The binder covered a surface of the target made of a helix face, the short strand beside it, and a neighbouring stretch of loop and helix. The target was an IucA/IucC family C-terminal-domain containing protein from Gracilibacillus, and the binder was a nanobody of 116 residues. The structures and all effects on binding described here came from computational prediction, and none was measured.

Target sequence: MNELINDLKNYHLHLNPKEGVLVTDLFDDAKCKHMLEEQSNIWGAPNLVIAASMFIKRYAMITVSSTMYSMIVHQTVLSLHPATLTWSKNGSLGLKHEEVVYITLNKTNRNTIRESYLQQLFAQHLTPLVLTLSRMTGVKEEMLWENIAVRINSVYRKLLEKNPSEQVITNIYEDFHFLIQADAELFGIGSNPLACYLKIGEELKENPQRKTCCLYYLLDKNRGKGNYCVNCPLI

Starting nanobody: EVQLVESGGGQVETGGSLRLSCQASGSTSSIALLAWFRQRPGKEREFVATIWVKYGSKTYGSSVKGRFTISRDNAKSTVYLQMNSLKPEDTAVYYCYADTYPRDSWGQGTQVTVSS

Backbone model:
């Protein structure tokens, strides 16, 4: 547990936050818009479409990348239920120590717990957030889903680059294939929104170009400076 | 240590209903997830339904979705499986499961038989 919690700090997940917005409040249109307006000013995003893109890019690293890492490296699912999470304007999520819930994975439970938890994470958490952001800002849902998929591709690529054990390699490919082949119910919408963006095998190793632009180059700090995201389709 | 005891199994005709119960006892405060699995004749044990204790999130196997419902009574430390529109393919031993440490806890199983 201590080793897992320490590793998750690299994904900007922290215990016992002092202040922030409860994540369940972000499912409310007005409260989500207010958060985006504040975050837009902090990040130097010229409009809320750009702010929504940057928000999901960060949020997916904290929630989805950390989940994939924890399942593979630590054989652990740490529950990131929206009712336990606080968003901080410094771009992190806080989880109260007393709200920590986790399950240790083994050969008999891994497939069941993975499906159960990933349905909670997507259908009951990320999908509602994506829909609220799209409704409030007009941002295309597919761009937000690609932001999420890029985070998944990145964590798997980086783990494979470290020459991991045979078991870790097996877990990476099994979990990755599960996500690609998952039906619509895992996501709580009409189709699997990640499958067309998830890359496996040689294509993953090449760090493939995105299909949609994340708008990172339009932040105030990047505008006119050629500071594109790594996978930018415009370059 | 956690003990899980299933009850409510039996024989029922196609189209019928049964309700399974699983009583959890012992050191149950750390349980994060409760589930039902089943083992059909000649098959491996397979997942049927899960419920997350804290927030009640539920998932179902594709073959039982829309027909089976998992639920929980916190006060009685009991998890239920309501099985409706039963089919002969649902004939199996049904097992209660909890995510206990250091090893998972399993019940002894209860037989469900669905006759043509």
């Amino acid at each position: 547990m201590n080793e897992l919690i320490n590793d998750l700090k690299n994904y900007h997940l922290h215990l016992n936050p002092k202040e922030g917005v409860l994540v369940t409040d972000l499912f409310d249109d007005a409260k989500c818009k207010h958060m985006l307006e504040e975050q837009s000013n902090i990040w130097g995003a010229p409009n809320l479409v750009i702010a929504a893109s940057m928000f999901i890019k960060r949020y997916a690293m904290i929630t989805v990348s950390s989940t994939m890492y924890s399942m593979i490296v630590h054989q652990t699912v740490l529950s990131l239920h929206p009712a336990t999470l606080t968003w901080s304007k410094n771009g992190s999520l806080g989880l109260k120590h007393e709200e920590v819930v986790y399950i240790t994975l083994n050969k008999t439970n891994r497939n069941t717990i993975r499906e159960s938890y990933l349905q909670q994470l997507f259908a009951q958490h990320l999908t509602p957030l994506v829909l609220t952001l799209s409704r409030m800002t007009g941002v295309k849902e597919e761009m937000l889903w690609e932001n999420i998929a890029v985070r998944i591709n990145s964590v798997y690529r980086k783990l494979l680059e470290k020459n991991p054990s045979e078991q870790v390699i097996t877990n990476i490919y099994e979990d990755f294939h599960f996500l690609i082949q998952a039906d619509a119910e895992l996501f709580g919408i009409g189709s699997n929104p990640l499958a067309c963006y998830l890359k496996i095998g040689e294509e993953l190793k090449e760090n493939p170009q995105r299909k949609t632009c994340c708008l990172y180059y339009l932040l105030d700090k990047n505008r006119g400076k050629g500071n594109y995201c790594v996978n930018c389709p415009l370059i | 240590e956690v003990q899980l005891v299933e009850s409510g199994g039996g024989q029922v005709e196609t189209g019928g209903s049964l309700r399974l119960s699983c009583q959890a006892s012992g050191s149950t405060s750390s349980i994060a997830l409760l589930a039902w699995f089943r083992q059909r004749p000649g098959k491996e044990r397979e997942f049927v339904a899960t419920i997350w204790v804290k927030y009640g999130s539920k998932t179902y196997g594709s073959s039982v979705k829309g027909r089976f419902t998992i639920s929980r009574d916190n006060a009685k430390s009991t998890v239920y499986l309501q099985m409706n529109s039963l089919k002969p393919e649902d004939t199996a031993v049904y097992y209660c499961y909890a995510d206990t440490y250091p090893r998972d806890s399993w019940g002894q199983g209860t037989q469900v038989t669905v006759s043509s």

Residues are numbered sequentially along each chain, without an antibody numbering scheme. At the start, the binder's CDR2 and framework lay against the target helix carrying T112 and S116. CDR1, CDR2 and CDR3 met around target I103 on the strand, and CDR2 also reached target H81, A83 and T84. Each trial was compared with the best design so far, called the reference.

The first trial was D99E in CDR3, where the aspartate rested against target I103. Making this substitution sent predicted binding sharply down. The variant could not be placed reliably on the target, so its contacts were unknown. Glutamate keeps the charge but carries it one carbon further out, perhaps to an awkward spot beside the hydrophobic isoleucine.

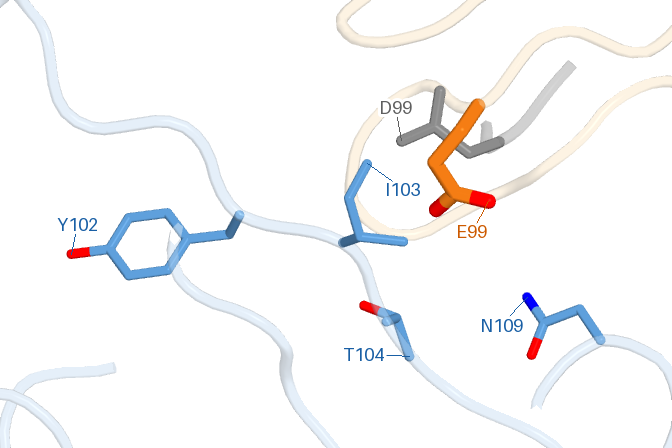
D99E is shown with target Y102, I103, T104 and N109, with the old side chain in gray, the new one in orange and target residues in blue. Only one of the repeated predictions is pictured each time, with dashes for its possible hydrogen bonds; a bond that most other predictions lack is treated as absent in the text.

The second trial was T59D/Y97W. T59 in CDR2 lay against target S116 and Q119, and Y97 in CDR3 made a hydrogen bond to target N109. Predicted affinity for the variant fell steeply, and no dependable binding mode emerged. Aspartate brought a charge to the helix face and tryptophan lacked the tyrosine's hydroxyl, but the two effects could not be separated.

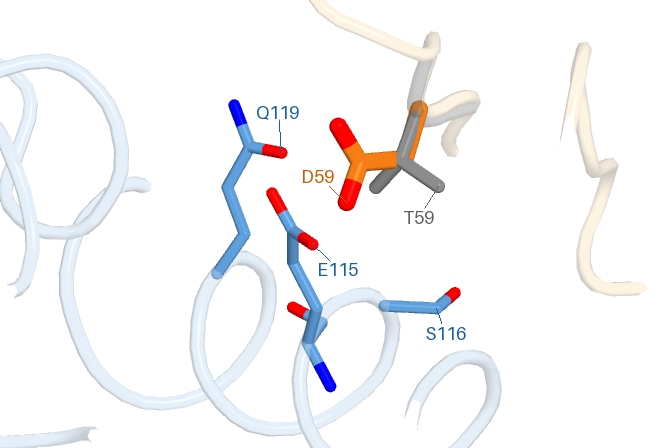
T59D is shown near target E115, S116 and Q119, with the variant laid onto the earlier design's pose.

The third trial, W52T/Y55I, changed two CDR2 aromatics. W52 touched target I103 and Y117 and hydrogen-bonded to S116, while Y55 touched target H81, A83 and T84 and hydrogen-bonded to E99. Modelled binding afterwards was much weaker, and the binder's position became uncertain. Replacing two rings with small branched side chains probably removed much of the contact surface, though neither substitution could be blamed individually.

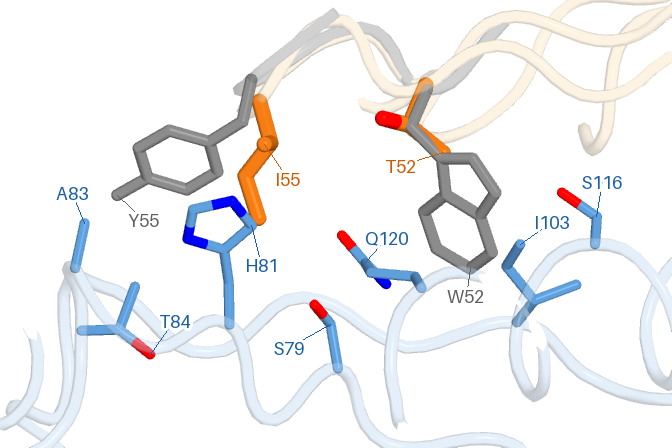
W52T/Y55I is shown with target H81, A83, T84, I103 and S116, with the variant laid onto the earlier design's pose.

The fourth trial was W52Y alone, at the residue bridging the target's strand (I103) and helix (S116, Y117). When it was modelled, the complex was strongly destabilized and had no trustworthy arrangement. Aromatic character was apparently insufficient here. The site may need the breadth of the indole, or a hydrogen-bond donor placed exactly as in tryptophan.

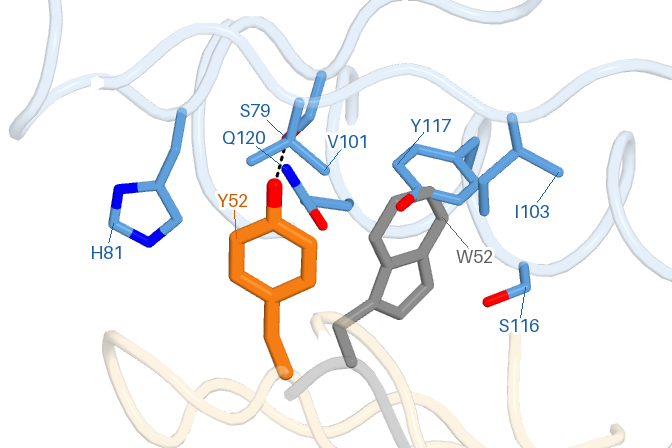
W52Y is shown among target H81, V101, I103, S116, Y117 and Q120.

The fifth trial was S57G/R103V. S57 in CDR2 hydrogen-bonded to target Q124, and R103 in CDR3 had no persistent contact with the target. Swapped into the reference, the pair boosted predicted binding, and both were carried forward. G57 only grazed target Q124, and the binder's V103 made no lasting contact either. Elsewhere, the backbone of binder K58 gained a hydrogen bond to target Q119, binder T59 shifted its packing from target Q119 to E115, and binder D104 added a hydrogen bond to target N109. Glycine may have let CDR2 settle differently on the helix, but either substitution could have been responsible.

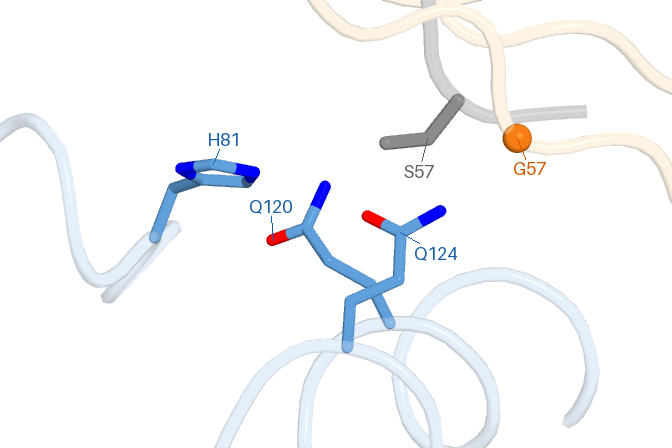
S57G is shown with target H81, Q120 and Q124.

The sixth trial returned to D99E on this new reference, in which the aspartate still leaned on target I103. With it applied, binding was again expected to be greatly reduced, and the complex was poorly defined. Seeing this in two backgrounds suggested that the longer acid itself suited the site badly.

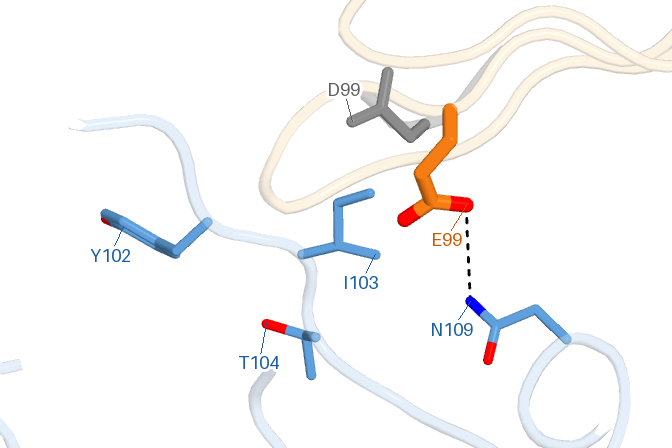
D99E is shown beside target Y102, I103, T104 and N109.

The seventh trial was T59S, at a threonine that now sat against target E115. This substitution drove predicted binding far down and left no credible placement for the binder. Serine keeps the hydroxyl and loses only a methyl group, so the methyl's packing, or the shape imposed by a branched side chain, may have mattered.

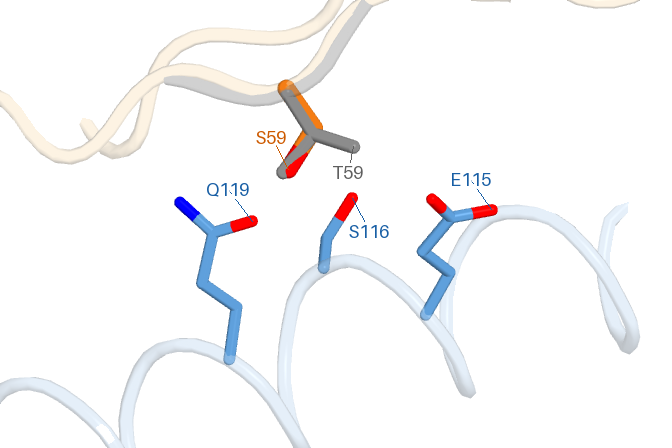
T59S is shown near target E115, S116 and Q119, with the variant laid onto the earlier design's pose.

The eighth trial was D104Y in CDR3, where the aspartate hydrogen-bonded to target N106 and N109. Predicted affinity dropped heavily, and the variant found no well-defined position. A compact carboxylate can accept hydrogen bonds from two asparagine amides, which a bulky phenol probably could not reproduce.

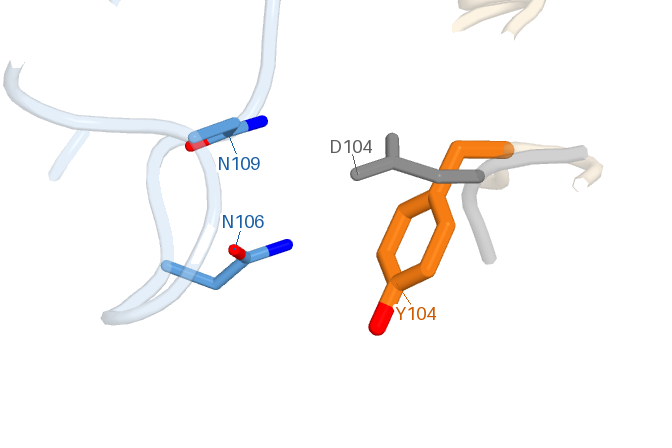
D104Y is shown with target N106 and N109.

The ninth trial was T59R, again replacing the threonine that touched target E115. Computed binding after the change was far weaker, with no reliable structure of the complex. Arginine might in principle have paired with that glutamate, but nothing indicated that it did. Taken with the serine result, this suggested a close fit around threonine.

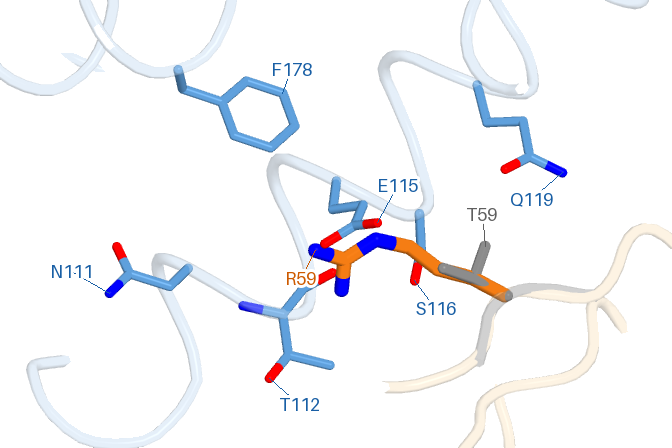
T59R is shown with target T112, E115, S116, Q119 and F178, with the variant laid onto the earlier design's pose.

The tenth trial was Y55W in CDR2, where the reference's tyrosine contacted target H81 and A83. In the model the complex was stabilized, and this variant became the reference. The tryptophan lay against target H81 and T84, and binder T59 gained a hydrogen bond to target Q119. The broader ring probably covered the patch around the histidine more fully.

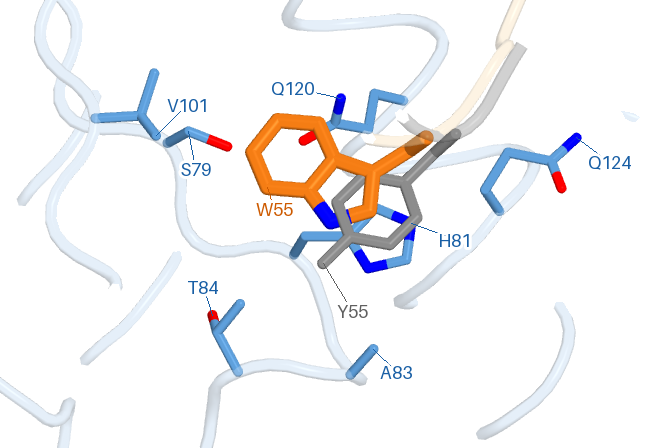
Y55W is shown with target H81, A83, T84 and V101.

The eleventh trial was W55N, replacing the indole that contacted target H81 and T84. Introduced into the reference, it severely impaired predicted binding, and where the binder sat became unclear. Asparagine can donate hydrogen bonds as tryptophan does, but it likely offered too little surface for this patch.

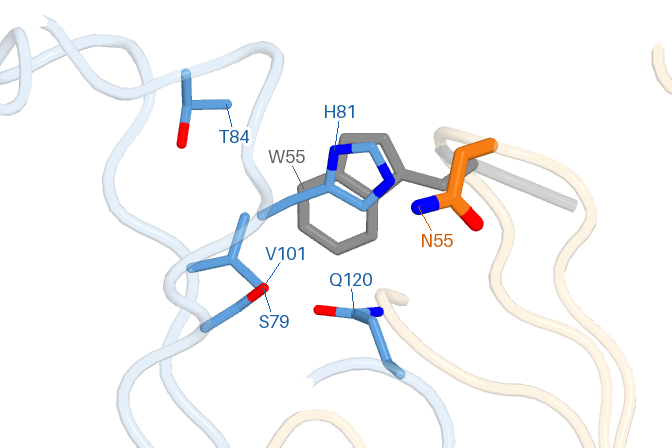
W55N is shown near target H81, T84 and V101, with the variant laid onto the earlier design's pose.

The twelfth trial was D99Y, at the CDR3 aspartate next to target I103. With it applied, predicted binding was greatly enhanced, and the tyrosine was kept. It retained the contact with target I103 and added a hydrogen bond to the backbone of target T104. Binder W52 gained contact with target Q120, and binder Y101 with target Y102, while binder A32 lost target I103 and binder K58 lost its backbone bond to target Q119. Tyrosine seemed to meet both needs of the strand, offering a ring for the isoleucine and a polar group for the main chain, without a charge.

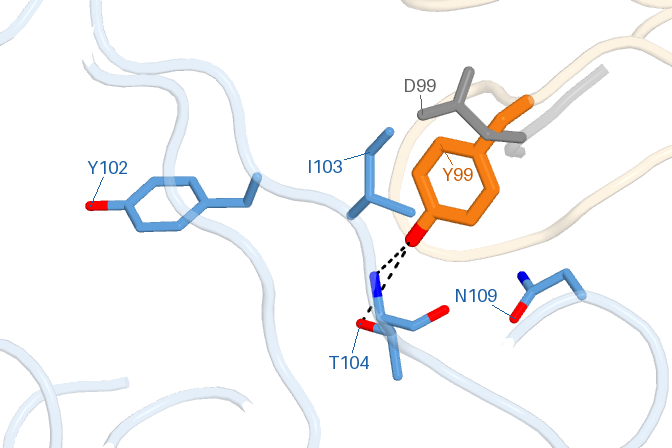
D99Y is shown with target Y102, I103, T104 and N109.

The thirteenth trial was P102I in CDR3, where the proline only brushed target T104. Making this substitution lowered predicted binding markedly. The isoleucine formed no consistent contact with the target, and so small a change in contacts did not explain the loss. Proline may have held CDR3 in a useful shape.

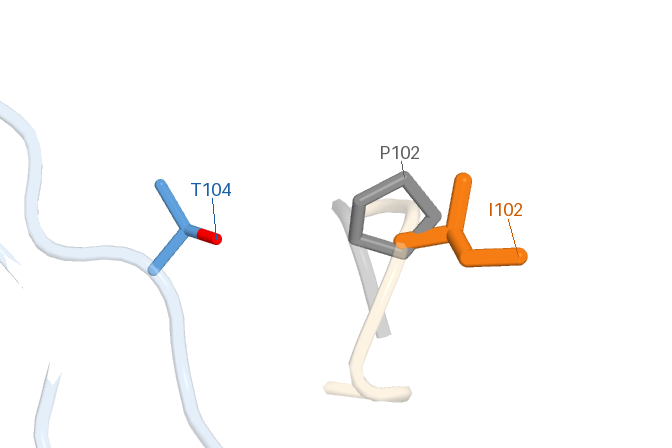
P102I is shown near target T104.

The fourteenth trial was Y99V, replacing the tyrosine that engaged target I103 and the T104 backbone. Predicted affinity went down a long way. Valine still touched target I103 but could not make the hydrogen bond. Binder W52 gained packing with target S116 and binder K58 recovered its bond to Q119, while binder F47 and T59 lost packing with target E115 and Q119, respectively. A small hydrophobic contact was apparently no substitute for tyrosine.

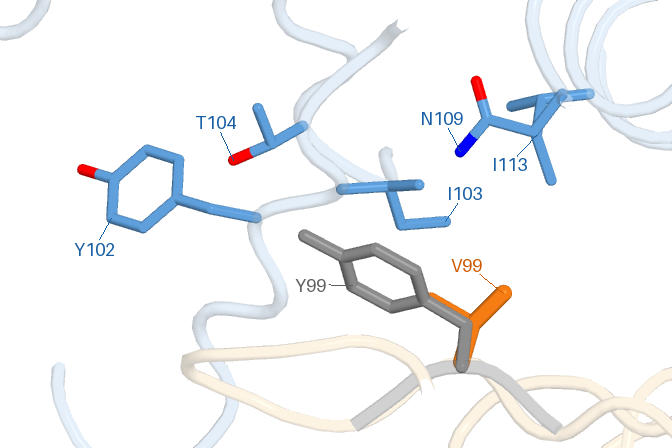
Y99V is shown with target Y102, I103, T104 and I113.

The fifteenth trial was W55M, at a tryptophan that by then touched target H81, T84 and V101. Modelled binding was considerably weaker. Methionine kept target H81 and T84 but lost V101, which binder W52 picked up. Binder F47 gained contact with target S116, and binder K54 a hydrogen bond to the backbone of target E98. However, the hydrogen bond from binder T59 to target Q119 and the salt bridge from binder K65 to target D183 disappeared. A flexible chain probably supported this end of the interface less well than a flat, rigid ring.

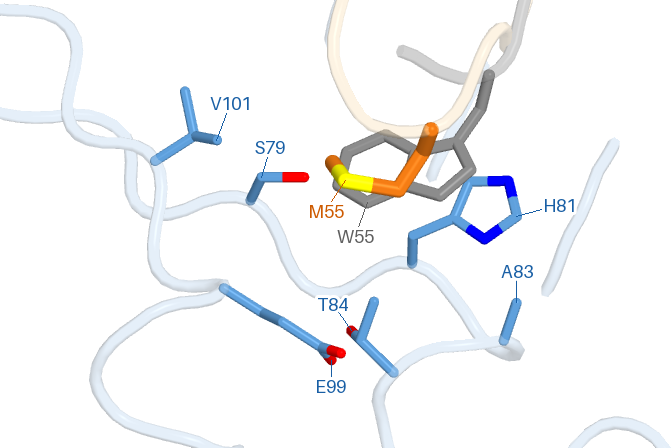
W55M is shown with target H81, A83, T84 and V101.

The sixteenth trial was Y99L, again removing the ring against target I103 and the bond to the T104 backbone. When it was modelled, the complex was substantially destabilized. Leucine touched both target I103 and I113 but made no hydrogen bond. Binder W52 traded packing with target Q120 for S116, and binder K58 regained its bond to target Q119. As with valine, aliphatic contact seemed unable to replace tyrosine's combination of ring and hydroxyl.

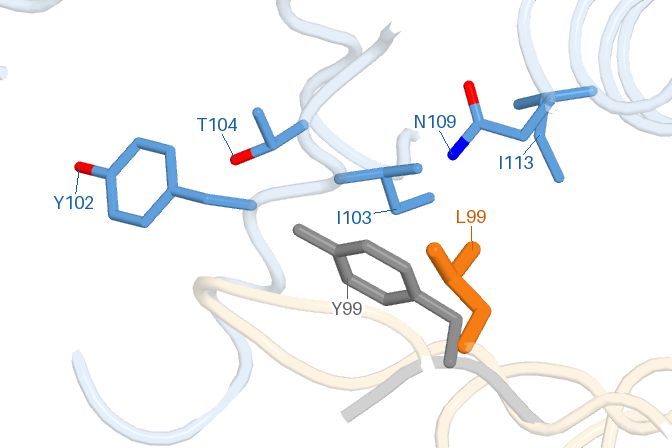
Y99L is shown with target Y102, I103, T104 and I113.

The best design overall was the one from the twelfth trial, carrying Y55W/S57G/D99Y/R103V. Its predicted binding was far better than that of the starting nanobody, and its interface was modelled with confidence.

Final nanobody: EVQLVESGGGQVETGGSLRLSCQASGSTSSIALLAWFRQRPGKEREFVATIWVKWGGKTYGSSVKGRFTISRDNAKSTVYLQMNSLKPEDTAVYYCYAYTYPVDSWGQGTQVTVSS

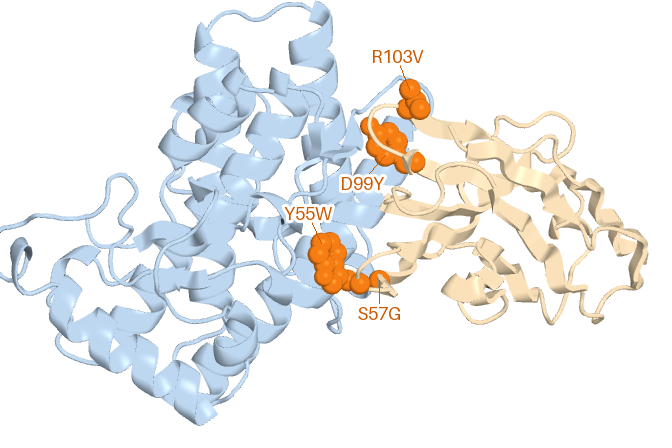
The whole final complex is shown with the target in pale blue, the binder in pale orange and the side chains that differ from the start as orange spheres.

For this target, the predictions favored large aromatics at three binder positions: tryptophan at 52 between target I103 and the helix, tryptophan at 55 over target H81, T84 and V101, and tyrosine at 99 against target I103 and the T104 backbone. They also favored keeping threonine at binder position 59 against the helix, aspartate at 104 by target N106, and proline at 102. Glycine at 57 and valine at 103 were supported only as a pair. Other binder residues contributed contacts but were never varied alone: L33, F37, F47 and T50 on the helix, Y97 at target N109, Y101 at target M1 and Y102, and K65 at target D183 and E185. The predictions argued against tyrosine at 52, asparagine or methionine at 55, serine or arginine at 59, glutamate or aliphatic residues at 99, isoleucine at 102 and tyrosine at 104. Even conservative substitutions were predicted to be costly here, which suggests that exact shape and hydrogen-bond reach mattered more than broad chemical class.